Reading mutations at an antibody interface

Target, a DUF6898 domain-containing protein from Alphaproteobacteria: MPERDQVIFEVVSHGTVAKVSAICVRTGLEVSIVGDPRVGDAALKALALRKLNYVRQKKADTDKGSDGSGGILA

Starting antibody Fv: VH: QVQLVQSGAEVKKPGSSVKVSCRASGGSFSVFAISWVRQAPGQGLEWMGGILPMRGTTHYAQKFQGRVTITADASTSTAYMELSSLRSEDTAVYYCARDLGVDPNGDWGAWSFLAYWGQGTLVTVSS VL: AIRMTQSPSSVSASVGDRVTITCRASQSNDDGLAWYQQKPGKAPKLLIYSVDLLQSGVPSRFSGSGSGTDFTLTISSLQPEDFATYYCQQSSKNSLTFGPGTKVDIK

The predicted pose of the binder on its target:
Amino acid sequence: MPERDQVIFEVVSHGTVAKVSAICVRTGLEVSIVGDPRVGDAALKALALRKLNYVRQKKADTDKGSDGSGGILA
Amino acid sequence: QVQLVQSGAEVKKPGSSVKVSCRASGGSFSVFAISWVRQAPGQGLEWMGGILPMRGTTHYAQKFQGRVTITADASTSTAYMELSSLRSEDTAVYYCARDLGVDPNGDWGAWSFLAYWGQGTLVTVSS
Amino acid sequence: AIRMTQSPSSVSASVGDRVTITCRASQSNDDGLAWYQQKPGKAPKLLIYSVDLLQSGVPSRFSGSGSGTDFTLTISSLQPEDFATYYCQQSSKNSLTFGPGTKVDIK
Repeated sequence: MPERDQVIFEVVSHGTVAKVSAICVRTGLEVSIVGDPRVGDAALKALALRKLNYVRQKKADTDKGSDGSGGILA
Repeated sequence: QVQLVQSGAEVKKPGSSVKVSCRASGGSFSVFAISWVRQAPGQGLEWMGGILPMRGTTHYAQKFQGRVTITADASTSTAYMELSSLRSEDTAVYYCARDLGVDPNGDWGAWSFLAYWGQGTLVTVSS
Repeated sequence: AIRMTQSPSSVSASVGDRVTITCRASQSNDDGLAWYQQKPGKAPKLLIYSVDLLQSGVPSRFSGSGSGTDFTLTISSLQPEDFATYYCQQSSKNSLTFGPGTKVDIK
């Protein structure tokens, strides 16, 4: 059965915003988002994980020479 | 608690302009985008544009480009939408709405999820 | 610009029914899809953001799913207070687009 990579989350408040980082344990790839703390930790972690998966896929696509049709949201 | 309070209803003549205000409370005014959305009677929701107050960056729906101006005043935590050259078709309820407040350091496009809404401002355009 | 459609345009259902509303975008997106509920005379209310994340205070009978261009809002057991119009909304770079709405009437 396929196994998912473990992901560690870090939540840090900076004044009126929260920074949430998602780190892949196996590869060390780290991404972060910034959000309103009132969104809640669980929701911010879910969004950080989605960013991690997007960056992981984009990196895999670049290594394979994919067509790059998926844009990066800014 | 984030709250958005809009200015009161207005009756306007064709050819004039209207400026609707949206005062935000609950902090973080400058950090998160505010959008303007209108709804004509019996119709659906129509995004007009939005502003990121910290940078002053605005984006407008193509339909309104040239007629709408969106501004923000961080000192009063107030956003404004001005629509010019009014026509009867502009009769609608105008809402301001604030983003849920997720900004992924500019790595993603505008993930805009409108979590906080003003009460709406009815603008009636009639002779 | 991205165009959105919704199906059905309206539905009549009984309390307790499972209601499914679909939303289709003309182009694929990156999970920038939300669902709103609007009752007459009220501002829209965010139900679901980023395809399937439930907004605080929204009952768990609401759920979202989908990917690419096809997305679904499901109400697992319709309640009398769910009589409303439902809109999907897509975020793309520098713009927002709403679907045309789906009216849910209690039979």

The site spans a target strand (Ser32 to Gly35), the loop residue Asp36 and helical residues including Arg38, Val39, Leu47, Arg50 and Lys51. The antibody's CDR-H3 loop lies across strand and helices, with CDR-H1 and CDR-L2 alongside. Numbering runs sequentially along each chain.

Structures and outcomes are computed, not measured, so every binding verdict is a prediction. Each trial is compared with the parent, the best design so far, which stays unless a replacement is stated.

Trial 1. What is the verdict on heavy-chain D107M? Result: unfavorable, with weaker predicted binding. In CDR-H3, Asp107 rests against target Lys51 and forms a salt bridge with it. Methionine has no charge to offer, which may explain the loss, but the variant cannot be placed reliably.

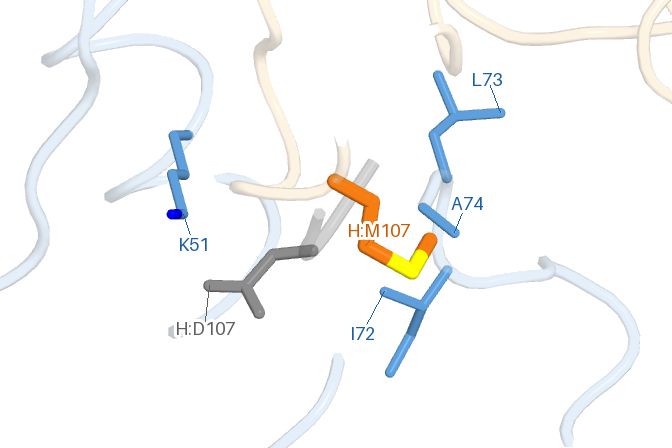
Heavy-chain D107M overlaid on the parent's pose near target Lys51 and Leu73, with the old side chain gray, the new one orange and target residues blue. In every panel, a dashed line is a polar contact in that particular model; the discussion ignores those that don't recur across predictions.

Trial 2. Is binding preserved with heavy-chain L100K + D107W? Result: no, predicted binding falls sharply. Lysine puts a charge where CDR-H3 Leu100 meets hydrophobic target Val39, and tryptophan cannot keep the Lys51 salt bridge. Either could hurt, and no dependable pose emerges.

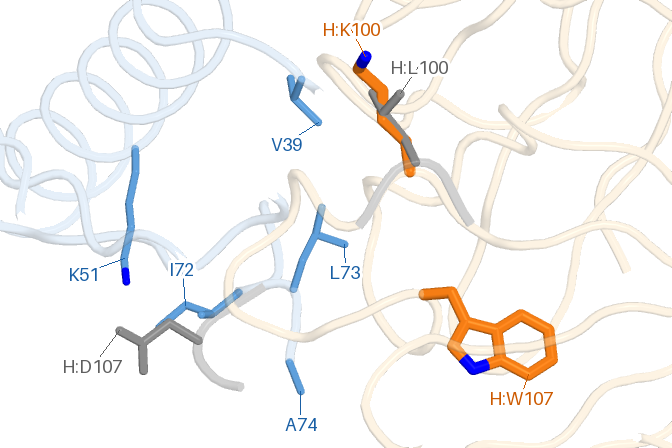
Heavy-chain L100K + D107W overlaid on the parent's pose near target Val39 and Lys51.

Trial 3. Does heavy-chain D107Q help or harm? Result: it harms predicted binding. Glutamine is polar but neutral, and the pose is again uncertain. Taken with methionine, this suggests that target Lys51 favors a negative partner here, and polarity alone is insufficient.

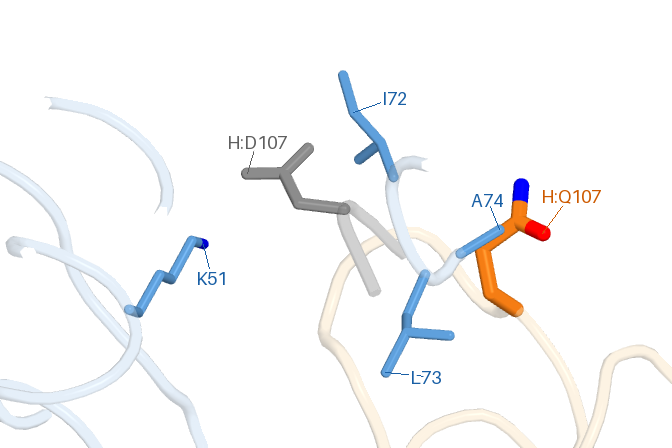
Heavy-chain D107Q overlaid on the parent's pose near target Lys51 and Leu73.

Trial 4. What is the verdict on heavy-chain G26D + light-chain L53Y? Result: unfavorable, with weaker binding expected. In CDR-H1, the Gly26 backbone hydrogen-bonds to target Arg38, while CDR-L2 Leu53 nestles against target Ala46, Leu47 and Arg50. Aspartate may restrict the backbone or tyrosine may crowd the helix, but without a trustworthy pose both are guesses.

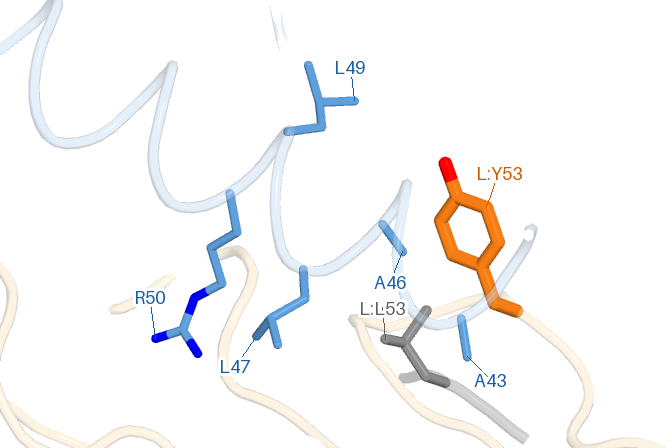
Light-chain L53Y beside target Ala46, Leu47 and Arg50.

Trial 5. Does binding survive heavy-chain V102W + G109L? Result: it is predicted to weaken. Val102 lies against target Leu47, whereas tryptophan meets Val34 through packing and a backbone hydrogen bond. Position 109, also in CDR-H3, makes no lasting contact either way. The pose shifts and heavy-chain Trp108 leaves target Lys51, so the added bulk may cost more than it gains.

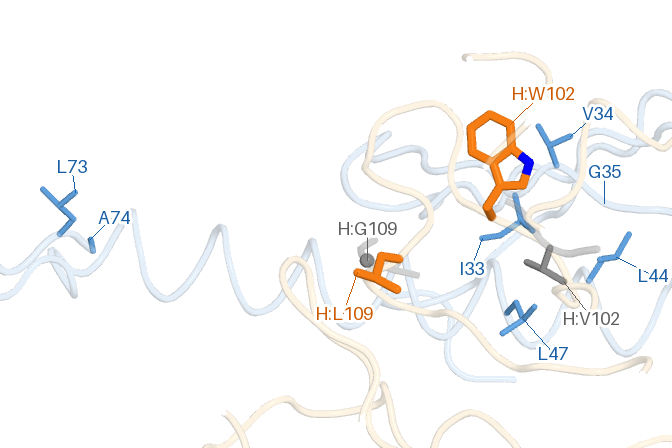
Heavy-chain V102W + G109L near target Val34 and Leu47.

Trial 6. Is heavy-chain G101M a help or a harm? Result: it helps predicted binding and becomes the parent. Gly101 offers a backbone hydrogen bond to target Asp36. Methionine instead packs against Ile33 and Leu47, plausibly filling a hydrophobic space between strand and helix. The pose shifts too: heavy-chain Phe32 and Val102 gain target Val34, Gly26 loses its bond to target Arg38, and Arg98 escapes that arginine's like charge.

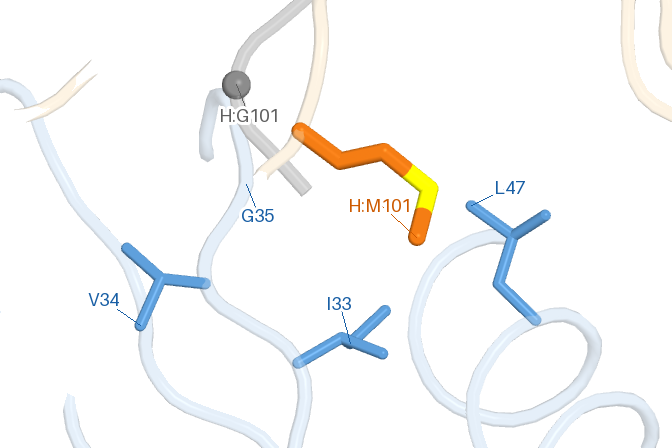
Heavy-chain G101M near target Ile33 and Leu47, with the parent overlaid on the new pose.

Trial 7. How does heavy-chain G109D + light-chain N94G fare? Result: indifferent, with no real predicted change. Unlike glycine, Asp109 reaches target Lys51 and forms a salt bridge, but heavy-chain Asp103 loses its own bridge to that lysine. One partner may simply replace another. Position 94, in CDR-L3, has no steady contact before or after.

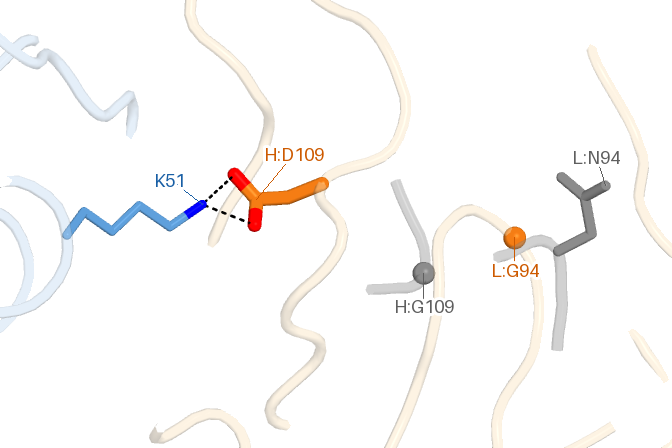
Heavy-chain G109D + light-chain N94G, with target Lys51 drawn and the parent overlaid on the new pose.

Trial 8. Is binding preserved with heavy-chain Y116N + light-chain D31A? Result: yes, essentially, by prediction. Asparagine gives up the hydrogen bond from CDR-H3 Tyr116 to target Asp36, while alanine in CDR-L1 touches target Arg50 as Asp31 does. CDR-H1 gains contacts with target Thr16, Asp36 and Arg38, which may compensate.

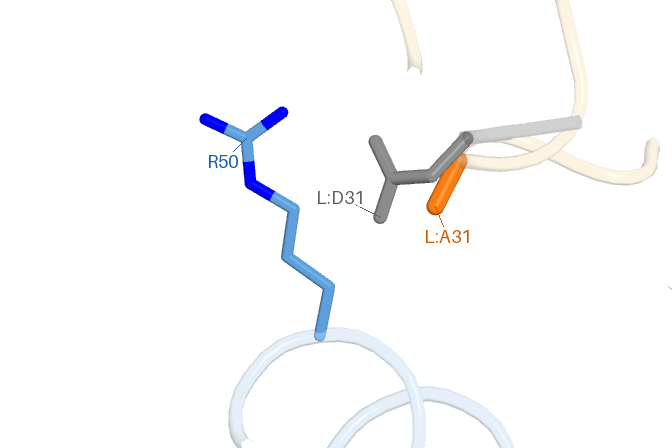
Light-chain D31A beside target Arg50.

Trial 9. Does heavy-chain A110R + light-chain Q55H help or harm? Result: it helps in the model, and both mutations join the parent. Ala110 in CDR-H3 has no stable contact, but arginine reaches target Tyr54, whose ring suits a long side chain with a flat, charged tip. In CDR-L2, histidine drops the faint contact of Gln55 with target Val39. Arginine is the likelier contributor, though neither is tested alone.

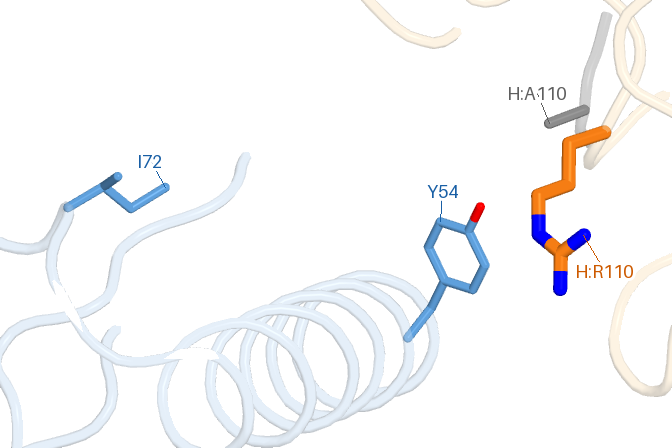
Heavy-chain A110R near target Tyr54 and Ile72.

Trial 10. What is the verdict on heavy-chain P104W + light-chain L53Q? Result: unfavorable, with much weaker predicted binding. Pro104 sits on target Ser32, Ile33 and Val34. Tryptophan loses Ile33 while gaining Lys19 and a backbone hydrogen bond to Ser32. Glutamine loses all of Leu53's helix packing. Lost hydrophobic contact and the removal of a loop-stiffening proline are both plausible causes.

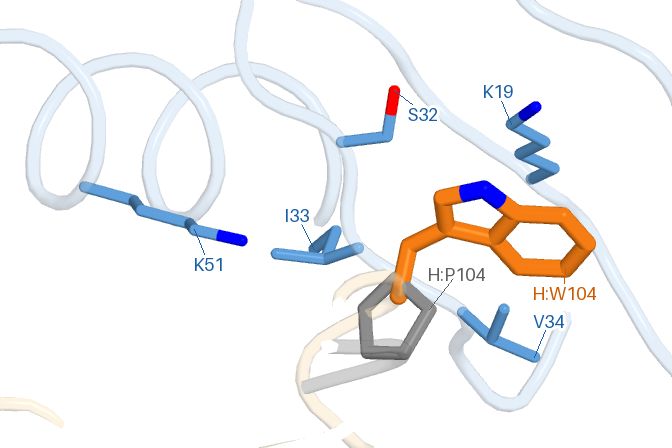
Heavy-chain P104W near target Lys19, Ser32, Ile33 and Val34.

Trial 11. Does binding hold with light-chain D30G? Result: yes, it is predicted to stay about level. In this parent, CDR-L1 Asp30 has no persistent target contact, nor does glycine, so there appears to be little to lose.

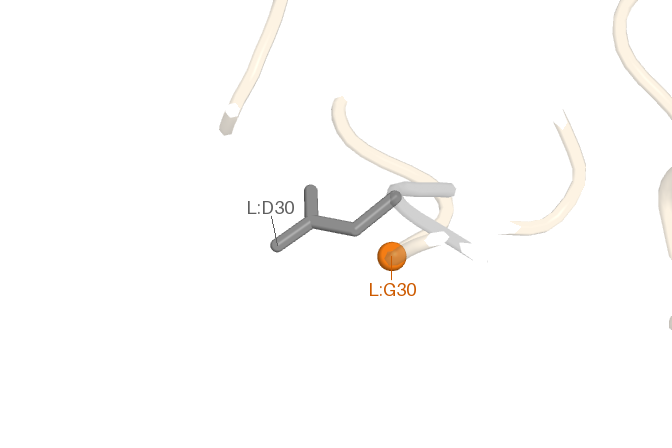
Light-chain D30G, with no target residue near enough to draw.

Trial 12. Does heavy-chain V31T help or harm? Result: neither, really, in the model. Threonine has much the same branched shape as valine and keeps this CDR-H1 position against target Val17. The added hydroxyl seems to be tolerated.

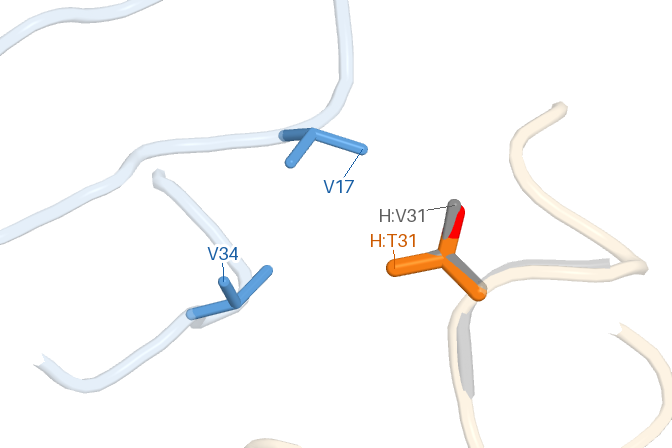
Heavy-chain V31T near target Val17 and Val34.

Trial 13. What is the verdict on heavy-chain R55F? Result: indifferent, with similar binding expected. Neither residue engages the target steadily from this CDR-H2 position, which probably explains why exchanging a charge for an aromatic ring matters so little.

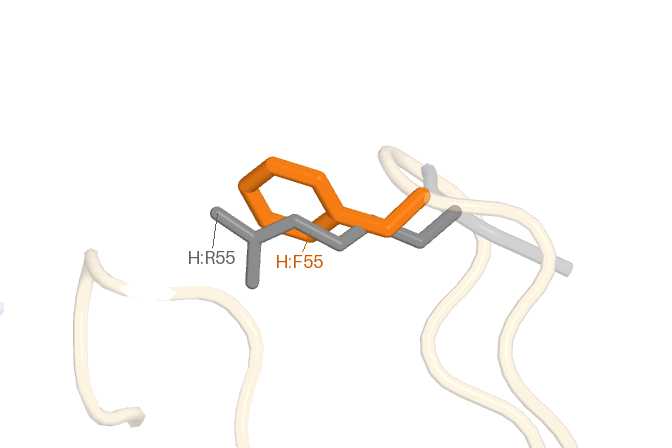
Heavy-chain R55F, with no target residue within drawing range.

Trial 14. Is binding preserved with light-chain S50G + S56T? Result: yes, predicted binding is essentially unchanged. Ser50 in CDR-L2 hydrogen-bonds to target Arg50 through both backbone and side chain. Glycine keeps the backbone bond, so the hydroxyl looks dispensable. Thr56, like serine, only grazes target Arg38 and Val39.

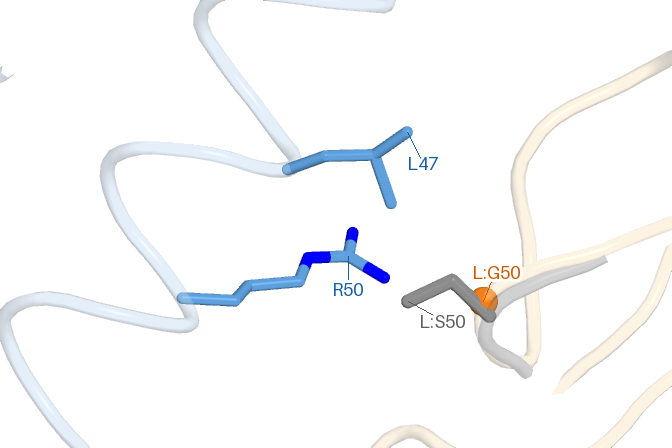
Light-chain S50G near target Leu47 and Arg50.

Trial 15. Does heavy-chain L100I + light-chain S50D help or harm? Result: it harms predicted binding. Isoleucine keeps Leu100's packing on target Val39 and its backbone bond to Asp36. Asp50 trades serine's hydrogen bonds for a salt bridge with target Arg50 and packing on Leu47 and Arg50. Heavy-chain Pro104 loses target Val34, but other packing appears, so the contacts do not clearly explain the decline.

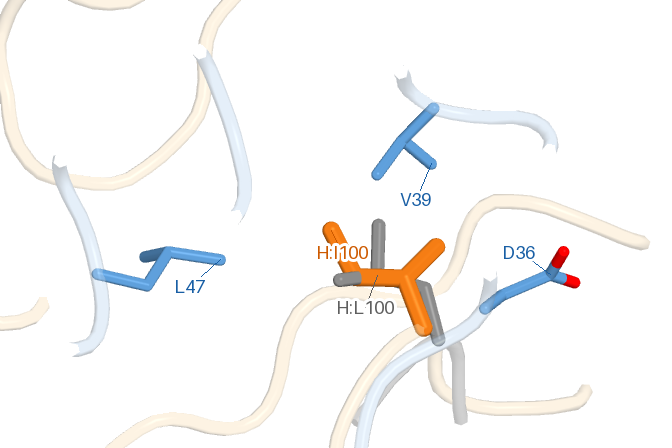
Heavy-chain L100I near target Asp36, Val39 and Leu47.

Trial 16. How does heavy-chain Y116H + light-chain D31E fare? Result: unfavorably, with weaker computed binding. Histidine loses Tyr116's hydrogen bond and packing with target Asp36, and glutamate only brushes target Arg50, where Asp31 packs. Trial 8 tolerates losing the tyrosine in an earlier parent, so that loss is not a sufficient explanation.

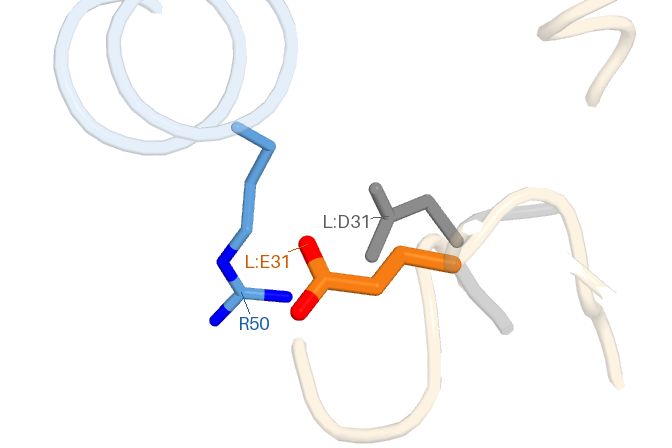
Light-chain D31E beside target Arg50.

Trial 17. Is binding preserved with heavy-chain N105D + light-chain S95P? Result: preserved and improved in the model, so both are kept. In CDR-H3, Asn105 hydrogen-bonds to target Lys51, and the similarly shaped aspartate makes this a salt bridge. Heavy-chain Asp103 also gains packing on Lys51. Position 95 in CDR-L3 has no steady contact as serine or proline. The charge pairing is the likelier cause, but it is not isolated.

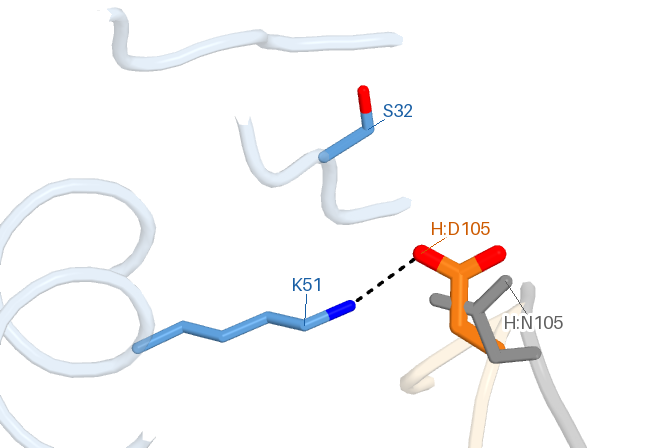
Heavy-chain N105D near target Ser32 and Lys51.

The best design carries heavy-chain G101M + N105D + A110R and light-chain Q55H + S95P. Its interface is modelled with confidence, and its predicted binding is far better than that of the starting antibody.

Final sequence: VH: QVQLVQSGAEVKKPGSSVKVSCRASGGSFSVFAISWVRQAPGQGLEWMGGILPMRGTTHYAQKFQGRVTITADASTSTAYMELSSLRSEDTAVYYCARDLMVDPDGDWGRWSFLAYWGQGTLVTVSS VL: AIRMTQSPSSVSASVGDRVTITCRASQSNDDGLAWYQQKPGKAPKLLIYSVDLLHSGVPSRFSGSGSGTDFTLTISSLQPEDFATYYCQQSSKNPLTFGPGTKVDIK

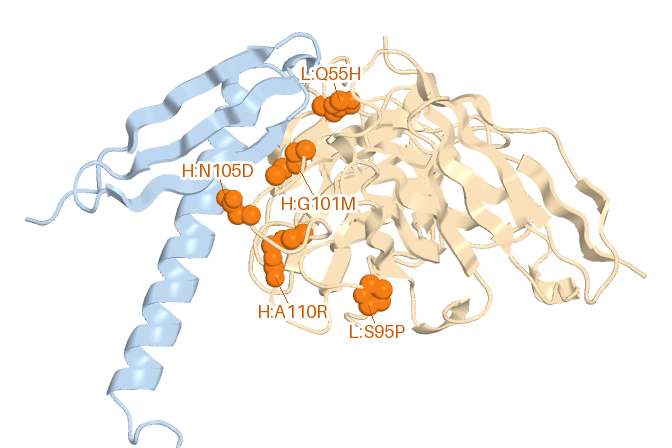
The final complex, with the target pale blue, the antibody pale orange and side chains that differ from the start as orange spheres.

What does this target want? The predictions favor hydrophobic packing between its strand and helix. Heavy-chain Met101, the only gain traced to a single mutation, covers target Ile33 and Leu47. Compact Val102 and Pro104 follow the strand, Leu100 covers target Val39, and light-chain Leu53 lies on the helix.

Around this core, the predictions favor complementary charges: heavy-chain Asp103 and Asp105 for target Lys51, heavy-chain Arg98 for target Asp36, and light-chain Asp52 for target Arg50. Heavy-chain Arg110 adds packing and a hydrogen bond at target Tyr54. Heavy-chain Asp107 resists replacement in the starting design, although it is not among the final contacts.

The predictions argue against tryptophan at heavy-chain 102 or 104 and against replacing heavy-chain Leu100 or light-chain Leu53, though all of that evidence comes from paired mutations. Avoid assuming that any new salt bridge helps: the variants that introduce one at heavy-chain 109 or light-chain 50 bring no predicted gain.